Researcher: The target is a phage major tail protein of the TP901-1 family, from Planctomycetota: MSVVLGKDAKLYFCAAGIGGTPTWTELTNVKNVTVNLQKGEADVTTRGNNGWKASVGTLKEGSIEFEMVWDTEDAGFEALSAAYFGDTAIGIAAMDGDITEAGRRGLWADMAVVDFSREEPLEEALSVKVTLKPTYSANAPEWKTIPNP

The starting binder is a 75-residue minibinder: GLSPKAFAALERFRRDDLRFLRRARRPGSSERLRRQARRSARFTIRTIRRVAGKNSRRDRRRLDRMIRDLERLLS

Where do they meet?

Modeller: Two binder helices cover the target's helical residues Phe77, Tyr84 and Phe85, its loop residue Trp70, and strand residues Phe116 and Arg118. Acidic target residues, including Glu78 and Asp87, lie around them. Every structure and change in binding here is computed, not measured.

Researcher: Does Leu10Ile/Arg23Lys/Arg32Tyr/Ser40Asn sacrifice binding strength?

Modeller: Yes, predicted strength falls, so the start remains the parent. Ile10 still touches target Phe85, but Tyr32 and Asn40 lose hydrogen bonds to the target's Glu123 backbone and Arg118. Binder Phe20 and Phe43 also shed packing.

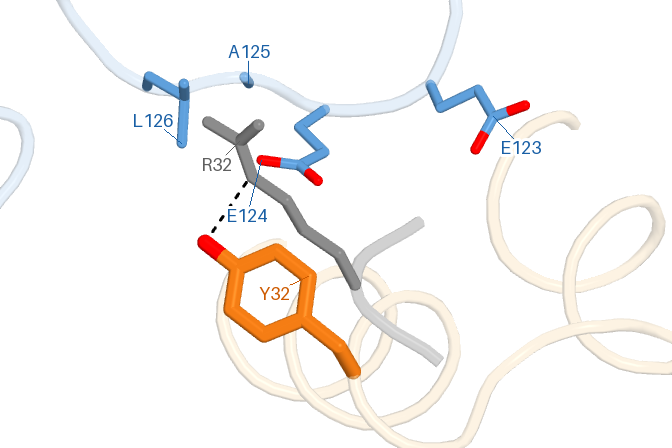
Arg32Tyr near target Glu123 and Glu124, with the old side chain gray, the new one orange and target residues blue. Each close-up shows one of several predicted models, with close polar atoms joined by dashes; the discussion ignores those that don't recur across predictions.

Researcher: I'm worried Leu2Ile/Phe13Leu/Arg19Gln/Phe43Val might wreck binding. Should I be?

Modeller: Yes, binding is predicted to worsen sharply, with no reliable placement. In the parent, Phe13 and Phe43 both lie against target Trp70 and Phe85. Shrinking both probably leaves that aromatic surface poorly covered.

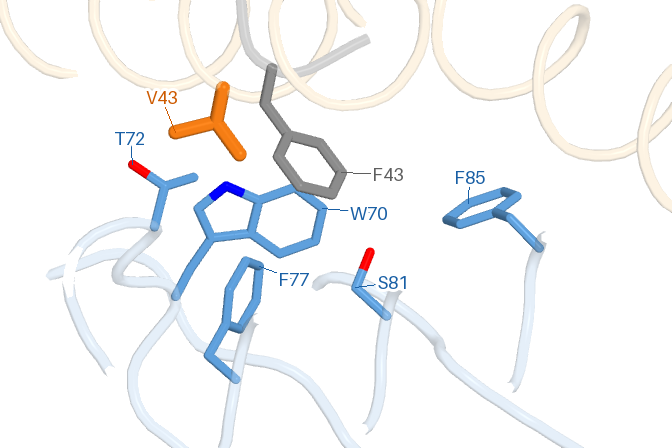
Phe43Val beside target Trp70, Thr72, Phe77, Ser81 and Phe85.

Researcher: What's the verdict on Asp17Gln/Arg46Ser/Thr47Tyr?

Modeller: Unfavourable, with far weaker predicted binding and an uncertain pose. The mutations remove the charges that paired with target Arg118 and Glu78, and tyrosine may be too bulky where Thr47 met target Phe85.

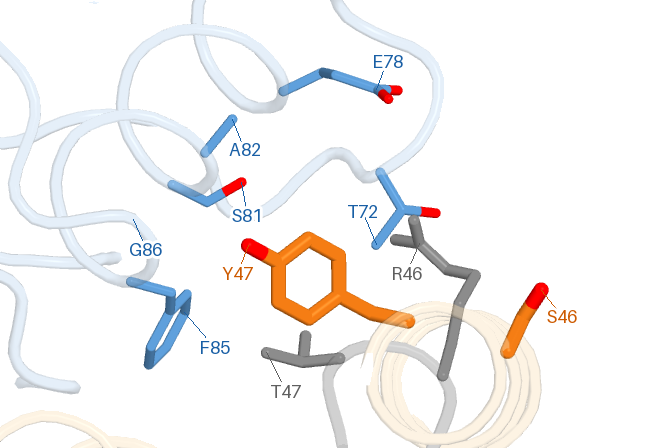
Thr47Tyr and Arg46Ser near target Glu78 and Phe85.

Researcher: Does Phe13Met/Asp17Met/Arg19Lys/Arg39Leu cost binding strength?

Modeller: Yes, a great deal in the prediction, and no clear binding mode emerges. Methionine cannot replace Asp17's salt bridge to target Arg118, and the ring at binder position 13 goes too. Their separate effects are unknown.

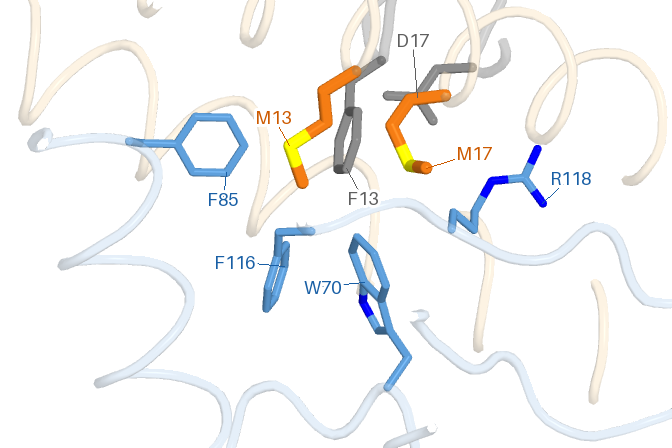
Phe13Met and Asp17Met beside target Trp70, Phe85, Phe116 and Arg118.

Researcher: Should I worry about Leu10Val/Arg12Gln/Arg19Gln?

Modeller: No, it is expected to enhance binding, and it becomes the parent. Val10 still packs against target Phe85. The glutamines give up a hydrogen bond to target Tyr84 and a salt bridge to target Glu120, but binder Arg23 takes over that bridge and Lys5 reaches target Asp87. These trades don't clearly explain the gain.

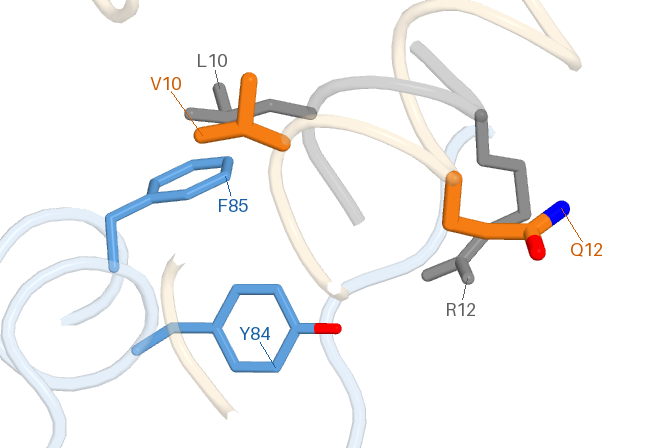
Leu10Val and Arg12Gln near target Tyr84 and Phe85.

Researcher: What's the verdict on Ala6Arg/Phe20Tyr/Arg23His/Thr47Ser?

Modeller: Unfavourable: modelled binding weakens, and the parent stays. The binder shifts, with Arg6 pairing with target Asp87 and Tyr20 leaving target Arg118 for the Glu120–Leu122 stretch. His23 loses the bridge to target Glu120, and binder Phe43 leaves target Phe85. Those losses may outweigh the new contacts.

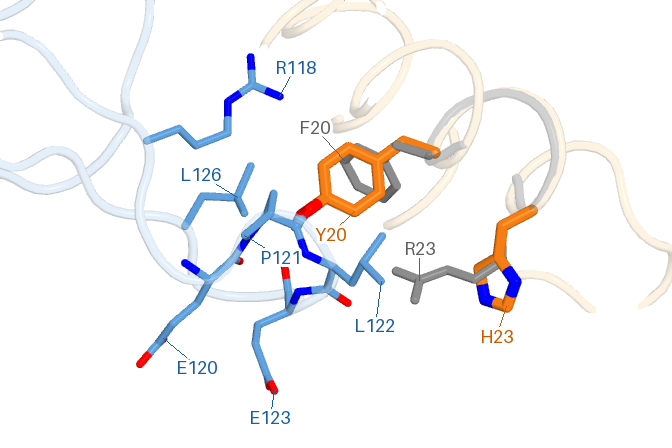
Phe20Tyr and Arg23His near target Arg118, Glu120 and Leu122, with the old binder laid onto the new pose.

Researcher: Does Ala9Leu/Asp16Glu/Asp17Gln/Ser40Ala sacrifice strength?

Modeller: Yes, predicted strength drops steeply, and the pose is unresolved. Asp16, Asp17 and Ser40 all contacted target Arg118. Neutralising Asp17 while removing the serine hydroxyl plausibly leaves that arginine short of partners.

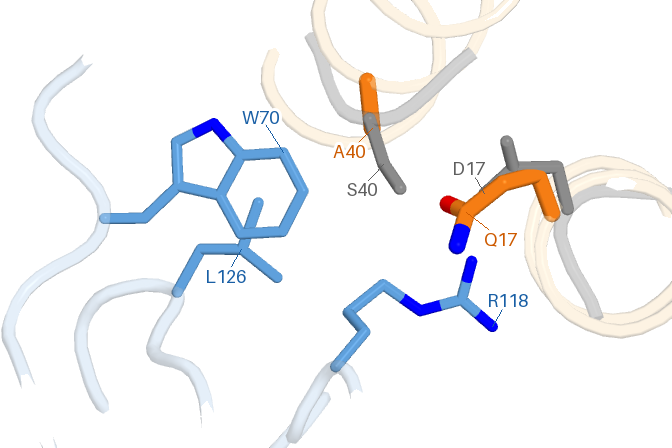
Ser40Ala and Asp17Gln near target Trp70 and Arg118, with the variant laid onto the parent's pose.

Researcher: I'm worried Ala6Lys/Ala9Leu/Asp17Glu/Ser40Asn might wreck binding. Should I be?

Modeller: No, predicted binding improves, making this the parent. Ala6 only grazed target Phe85, whereas Lys6 pairs with target Asp87 and hydrogen-bonds to the Tyr84 backbone. Leu9 rests on target Phe85. Asn40 loses the hydrogen bond to target Arg118, but Glu17 keeps its salt bridge and binder Asp16 adds another. In the shifted pose, binder Lys5 and Arg23 pair with target Asp115 and Glu123. Better charge matching is a likely contributor.

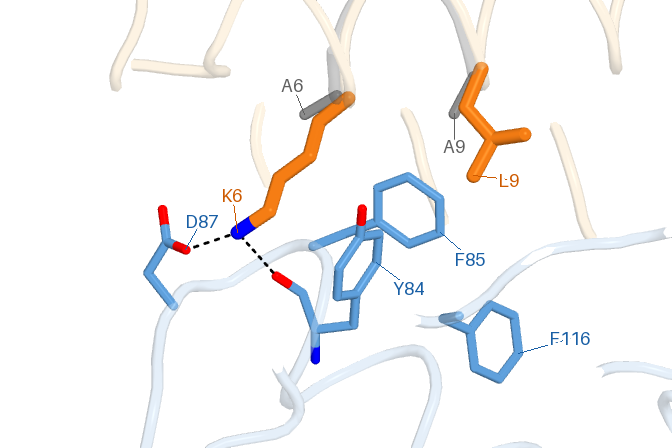
Ala9Leu and Ala6Lys beside target Tyr84, Phe85 and Asp87, with the old binder laid onto the new pose.

Researcher: What's the verdict on Lys5Ser/Leu9Lys/Phe13Gln/Arg46Glu?

Modeller: Strongly unfavourable in the prediction. The pose moves, and Lys9 merely takes over binder Lys6's contacts with target Tyr84 and Asp87. Gln13 loses target Trp70 and Arg118, while the bridges to target Asp115 and Glu78 disappear. Glu46 may also repel that glutamate.

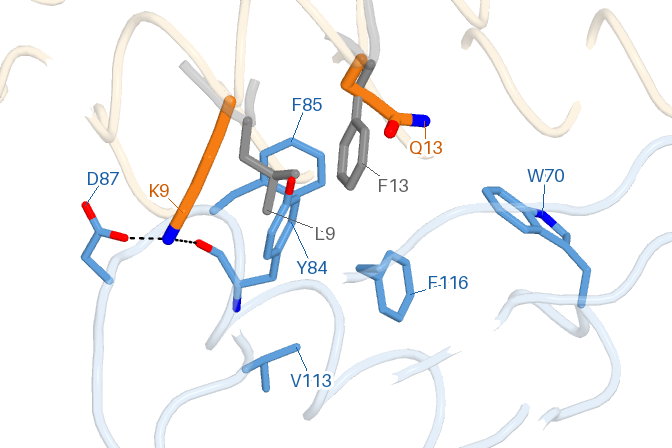
Leu9Lys and Phe13Gln near target Trp70, Tyr84, Phe85 and Asp87, with the old binder laid onto the new pose.

Researcher: Does Leu2Gln/Arg23Ser/Asn40Ser/Phe43Arg give up binding strength?

Modeller: Yes, the computed loss is large, with no trustworthy pose. Phe43 sat among target Trp70, Thr72, Phe77 and Ser81, where burying a charge is probably costly. Serine also cannot reproduce Arg23's bridge to target Glu123.

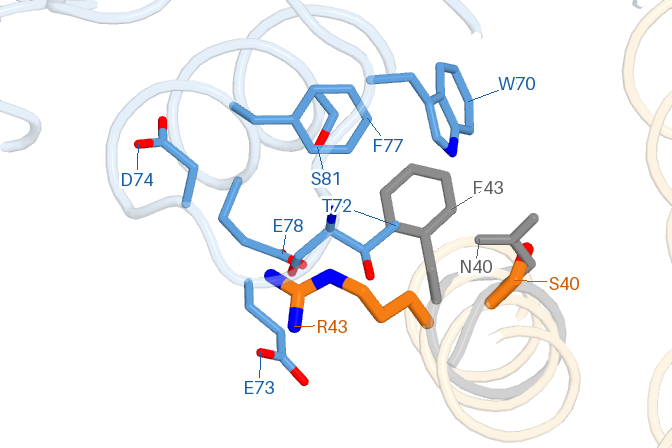
Phe43Arg and Asn40Ser near target Trp70, Thr72 and Phe77, with the variant laid onto the parent's pose.

Researcher: Should Phe13Tyr/Phe43Ala/Arg46Tyr/Val51Met worry me?

Modeller: Yes, binding is predicted to be much worse, and the binder finds no settled position. Ala43 lacks the ring that covered target Phe77, and Tyr46 lacks the charge for target Glu78. Either could mask the effect of Tyr13's added hydroxyl.

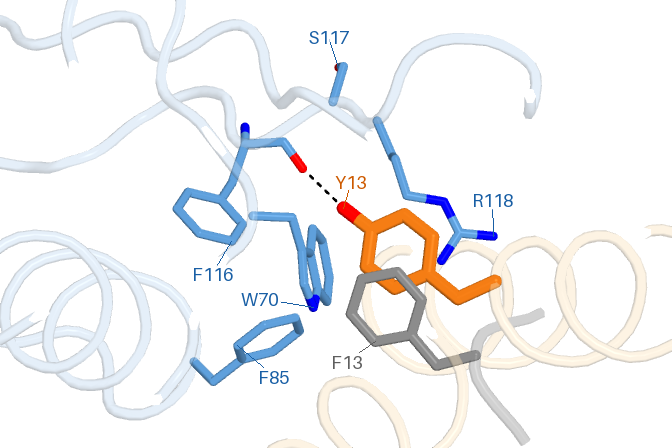
Phe13Tyr beside target Trp70, Phe85, Phe116 and Arg118.

Researcher: What's the verdict on Leu9Phe/Val10Tyr/Arg46Leu?

Modeller: Unfavourable, with far weaker modelled binding and no dependable placement. Leu9 and Val10 both touched target Phe85, so two rings may crowd it. Leu46 also removes the charge facing target Glu78.

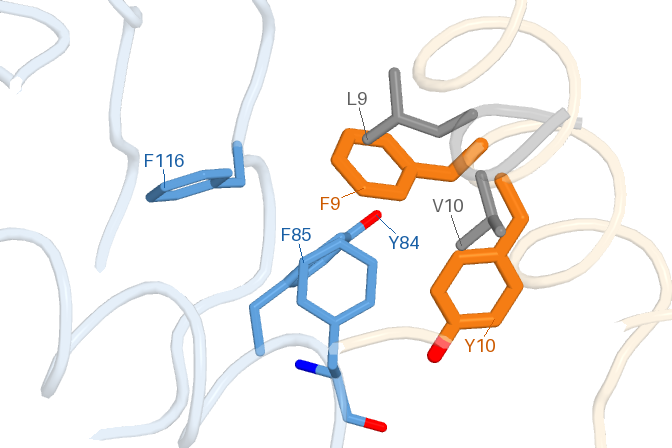
Leu9Phe and Val10Tyr near target Tyr84, Phe85 and Phe116.

Researcher: Does Lys6Gln/Arg39Leu/Asn40Tyr/Arg50Leu sacrifice strength?

Modeller: Yes, predicted strength falls heavily, and the pose is in doubt. Three positive charges go, including Lys6 and Arg39, which paired with target Asp87 and Glu73. Neutral replacements probably suit this acidic rim poorly.

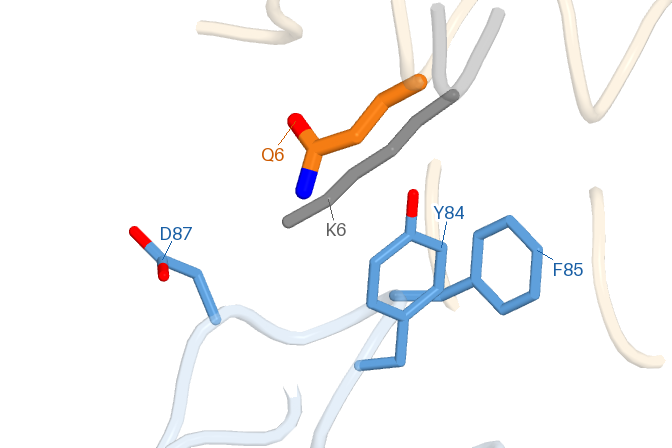
Lys6Gln beside target Tyr84, Phe85 and Asp87.

Researcher: I'm worried Gly1His/Lys5Ala/Glu17Asp might wreck binding. Should I be?

Modeller: Yes, binding is expected to worsen greatly. Asp17 still pairs with target Arg118, but Ala5 loses target Asp115, and binder Arg23 loses target Glu123. His1 only brushes target Asp87. The missing bridges are plausible causes, though the drop is large for so little change.

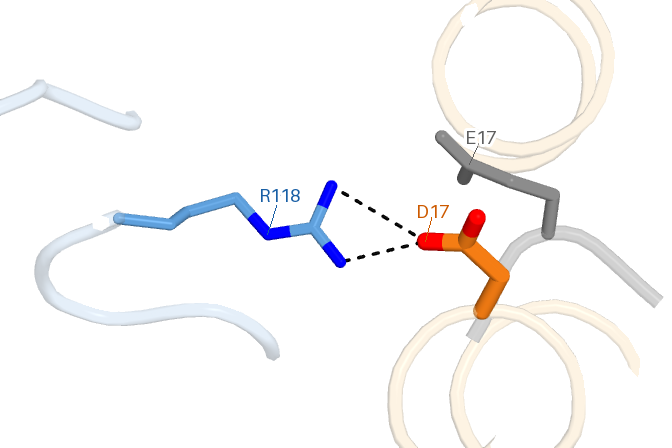
Glu17Asp beside target Arg118.

Researcher: What's the verdict on Val10Leu/Phe13Met/Gln19Arg/Arg26Gln?

Modeller: Favourable: predicted binding improves, and this becomes the parent. Leu10 stays on target Phe85, while Met13 lets go of it but keeps target Trp70 and Arg118. Binder Leu9 gains target Phe116, and Phe20 gains target Leu126. Positions 19 and 26 make no lasting contact. Flexible methionine may let its neighbours settle. It also appeared in an earlier, much weaker variant, but that one lacked the acid at position 17.

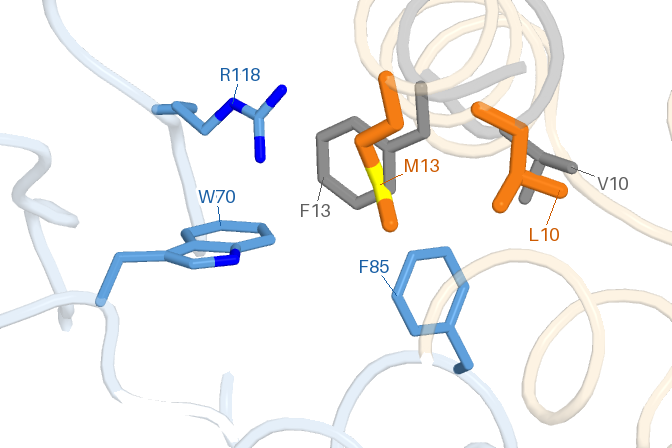
Phe13Met and Val10Leu near target Trp70, Phe85 and Arg118.

Researcher: Does Lys6Pro/Leu9Ile/Phe20Trp sacrifice binding strength?

Modeller: Yes, by a wide margin in the model. Pro6 loses the bridge to target Asp87 and may disturb the first helix. Ile9 no longer reaches target Phe116, and Trp20 trades target Leu126 for Pro121 and Leu122.

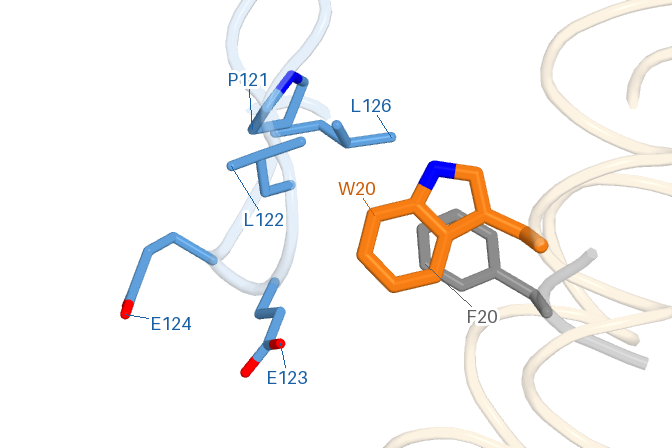
Phe20Trp near target Pro121, Leu122 and Leu126.

Researcher: Should I worry about Gln12Leu/Arg39Ser/Arg46Glu?

Modeller: Yes, predicted binding is weaker. Leu12 gains packing on target Arg118, and Ser39 hydrogen-bonds to target Thr72. That apparently fails to repay the lost bridges to target Glu73 and Glu78, or binder Phe43's lost contact with target Trp70.

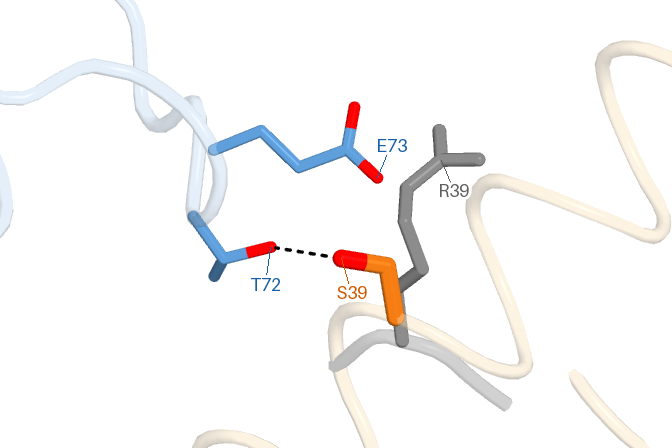
Arg39Ser beside target Thr72 and Glu73.

Researcher: What's the verdict on Arg23Leu/Phe43Leu/Lys54Gln?

Modeller: Unfavourable, with much weaker computed binding. Leu23 cannot pair with target Glu123, and Leu43 leaves target Trp70 and Phe77, touching Thr72 and Leu126 instead. Position 54 stays peripheral. Hydrophobicity alone may not replace the ring.

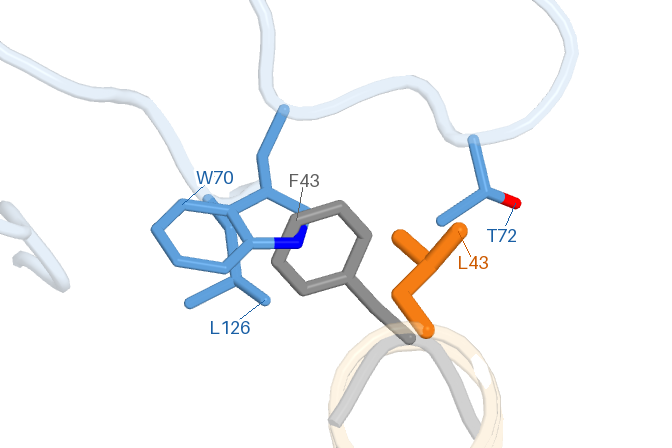
Phe43Leu near target Trp70, Thr72 and Leu126, with the old binder laid onto the new pose.

Researcher: Which design comes out best?

Modeller: The parent formed by Val10Leu/Phe13Met/Gln19Arg/Arg26Gln: GLSPKKFALLEQMRRDELRFLRRARQPGSSERLRRQARRNARFTIRTIRRVAGKNSRRDRRRLDRMIRDLERLLS

It differs from the start by Ala6Lys/Ala9Leu/Arg12Gln/Phe13Met/Asp17Glu/Arg26Gln/Ser40Asn. Its predicted binding is far better, and its modelled interface is confident.

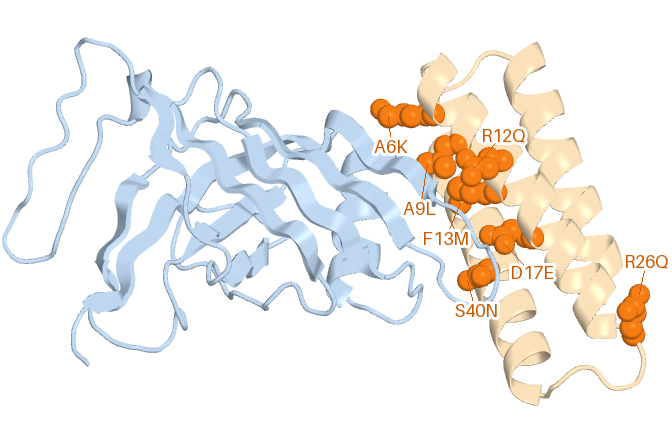
The final complex, with the target pale blue, the binder pale orange and side chains that differ from the start as orange spheres.

Researcher: So what does this target want from a binder?

Modeller: The predictions favour a hydrophobic centre ringed by matched charges, although mutations came in groups, so individual roles are inferred. Binder Phe43 covers target Trp70 and Phe77, with Met13 also on Trp70. Leu9, Leu10, Thr47 and Val51 surround target Phe85, and Phe20 meets target Leu126.

Target Arg118 favours acids at binder positions 16 and 17. The target's own acids favour positive partners: Lys5 for Asp115, Lys6 for Asp87, Arg23 for Glu123, Arg39 for Glu73, and Arg46 and Arg50 for Glu78.

The predictions argue against replacing binder Phe43, neutralising position 17, removing or reversing those positive charges, crowding target Phe85 with aromatic rings, or putting proline in the first helix.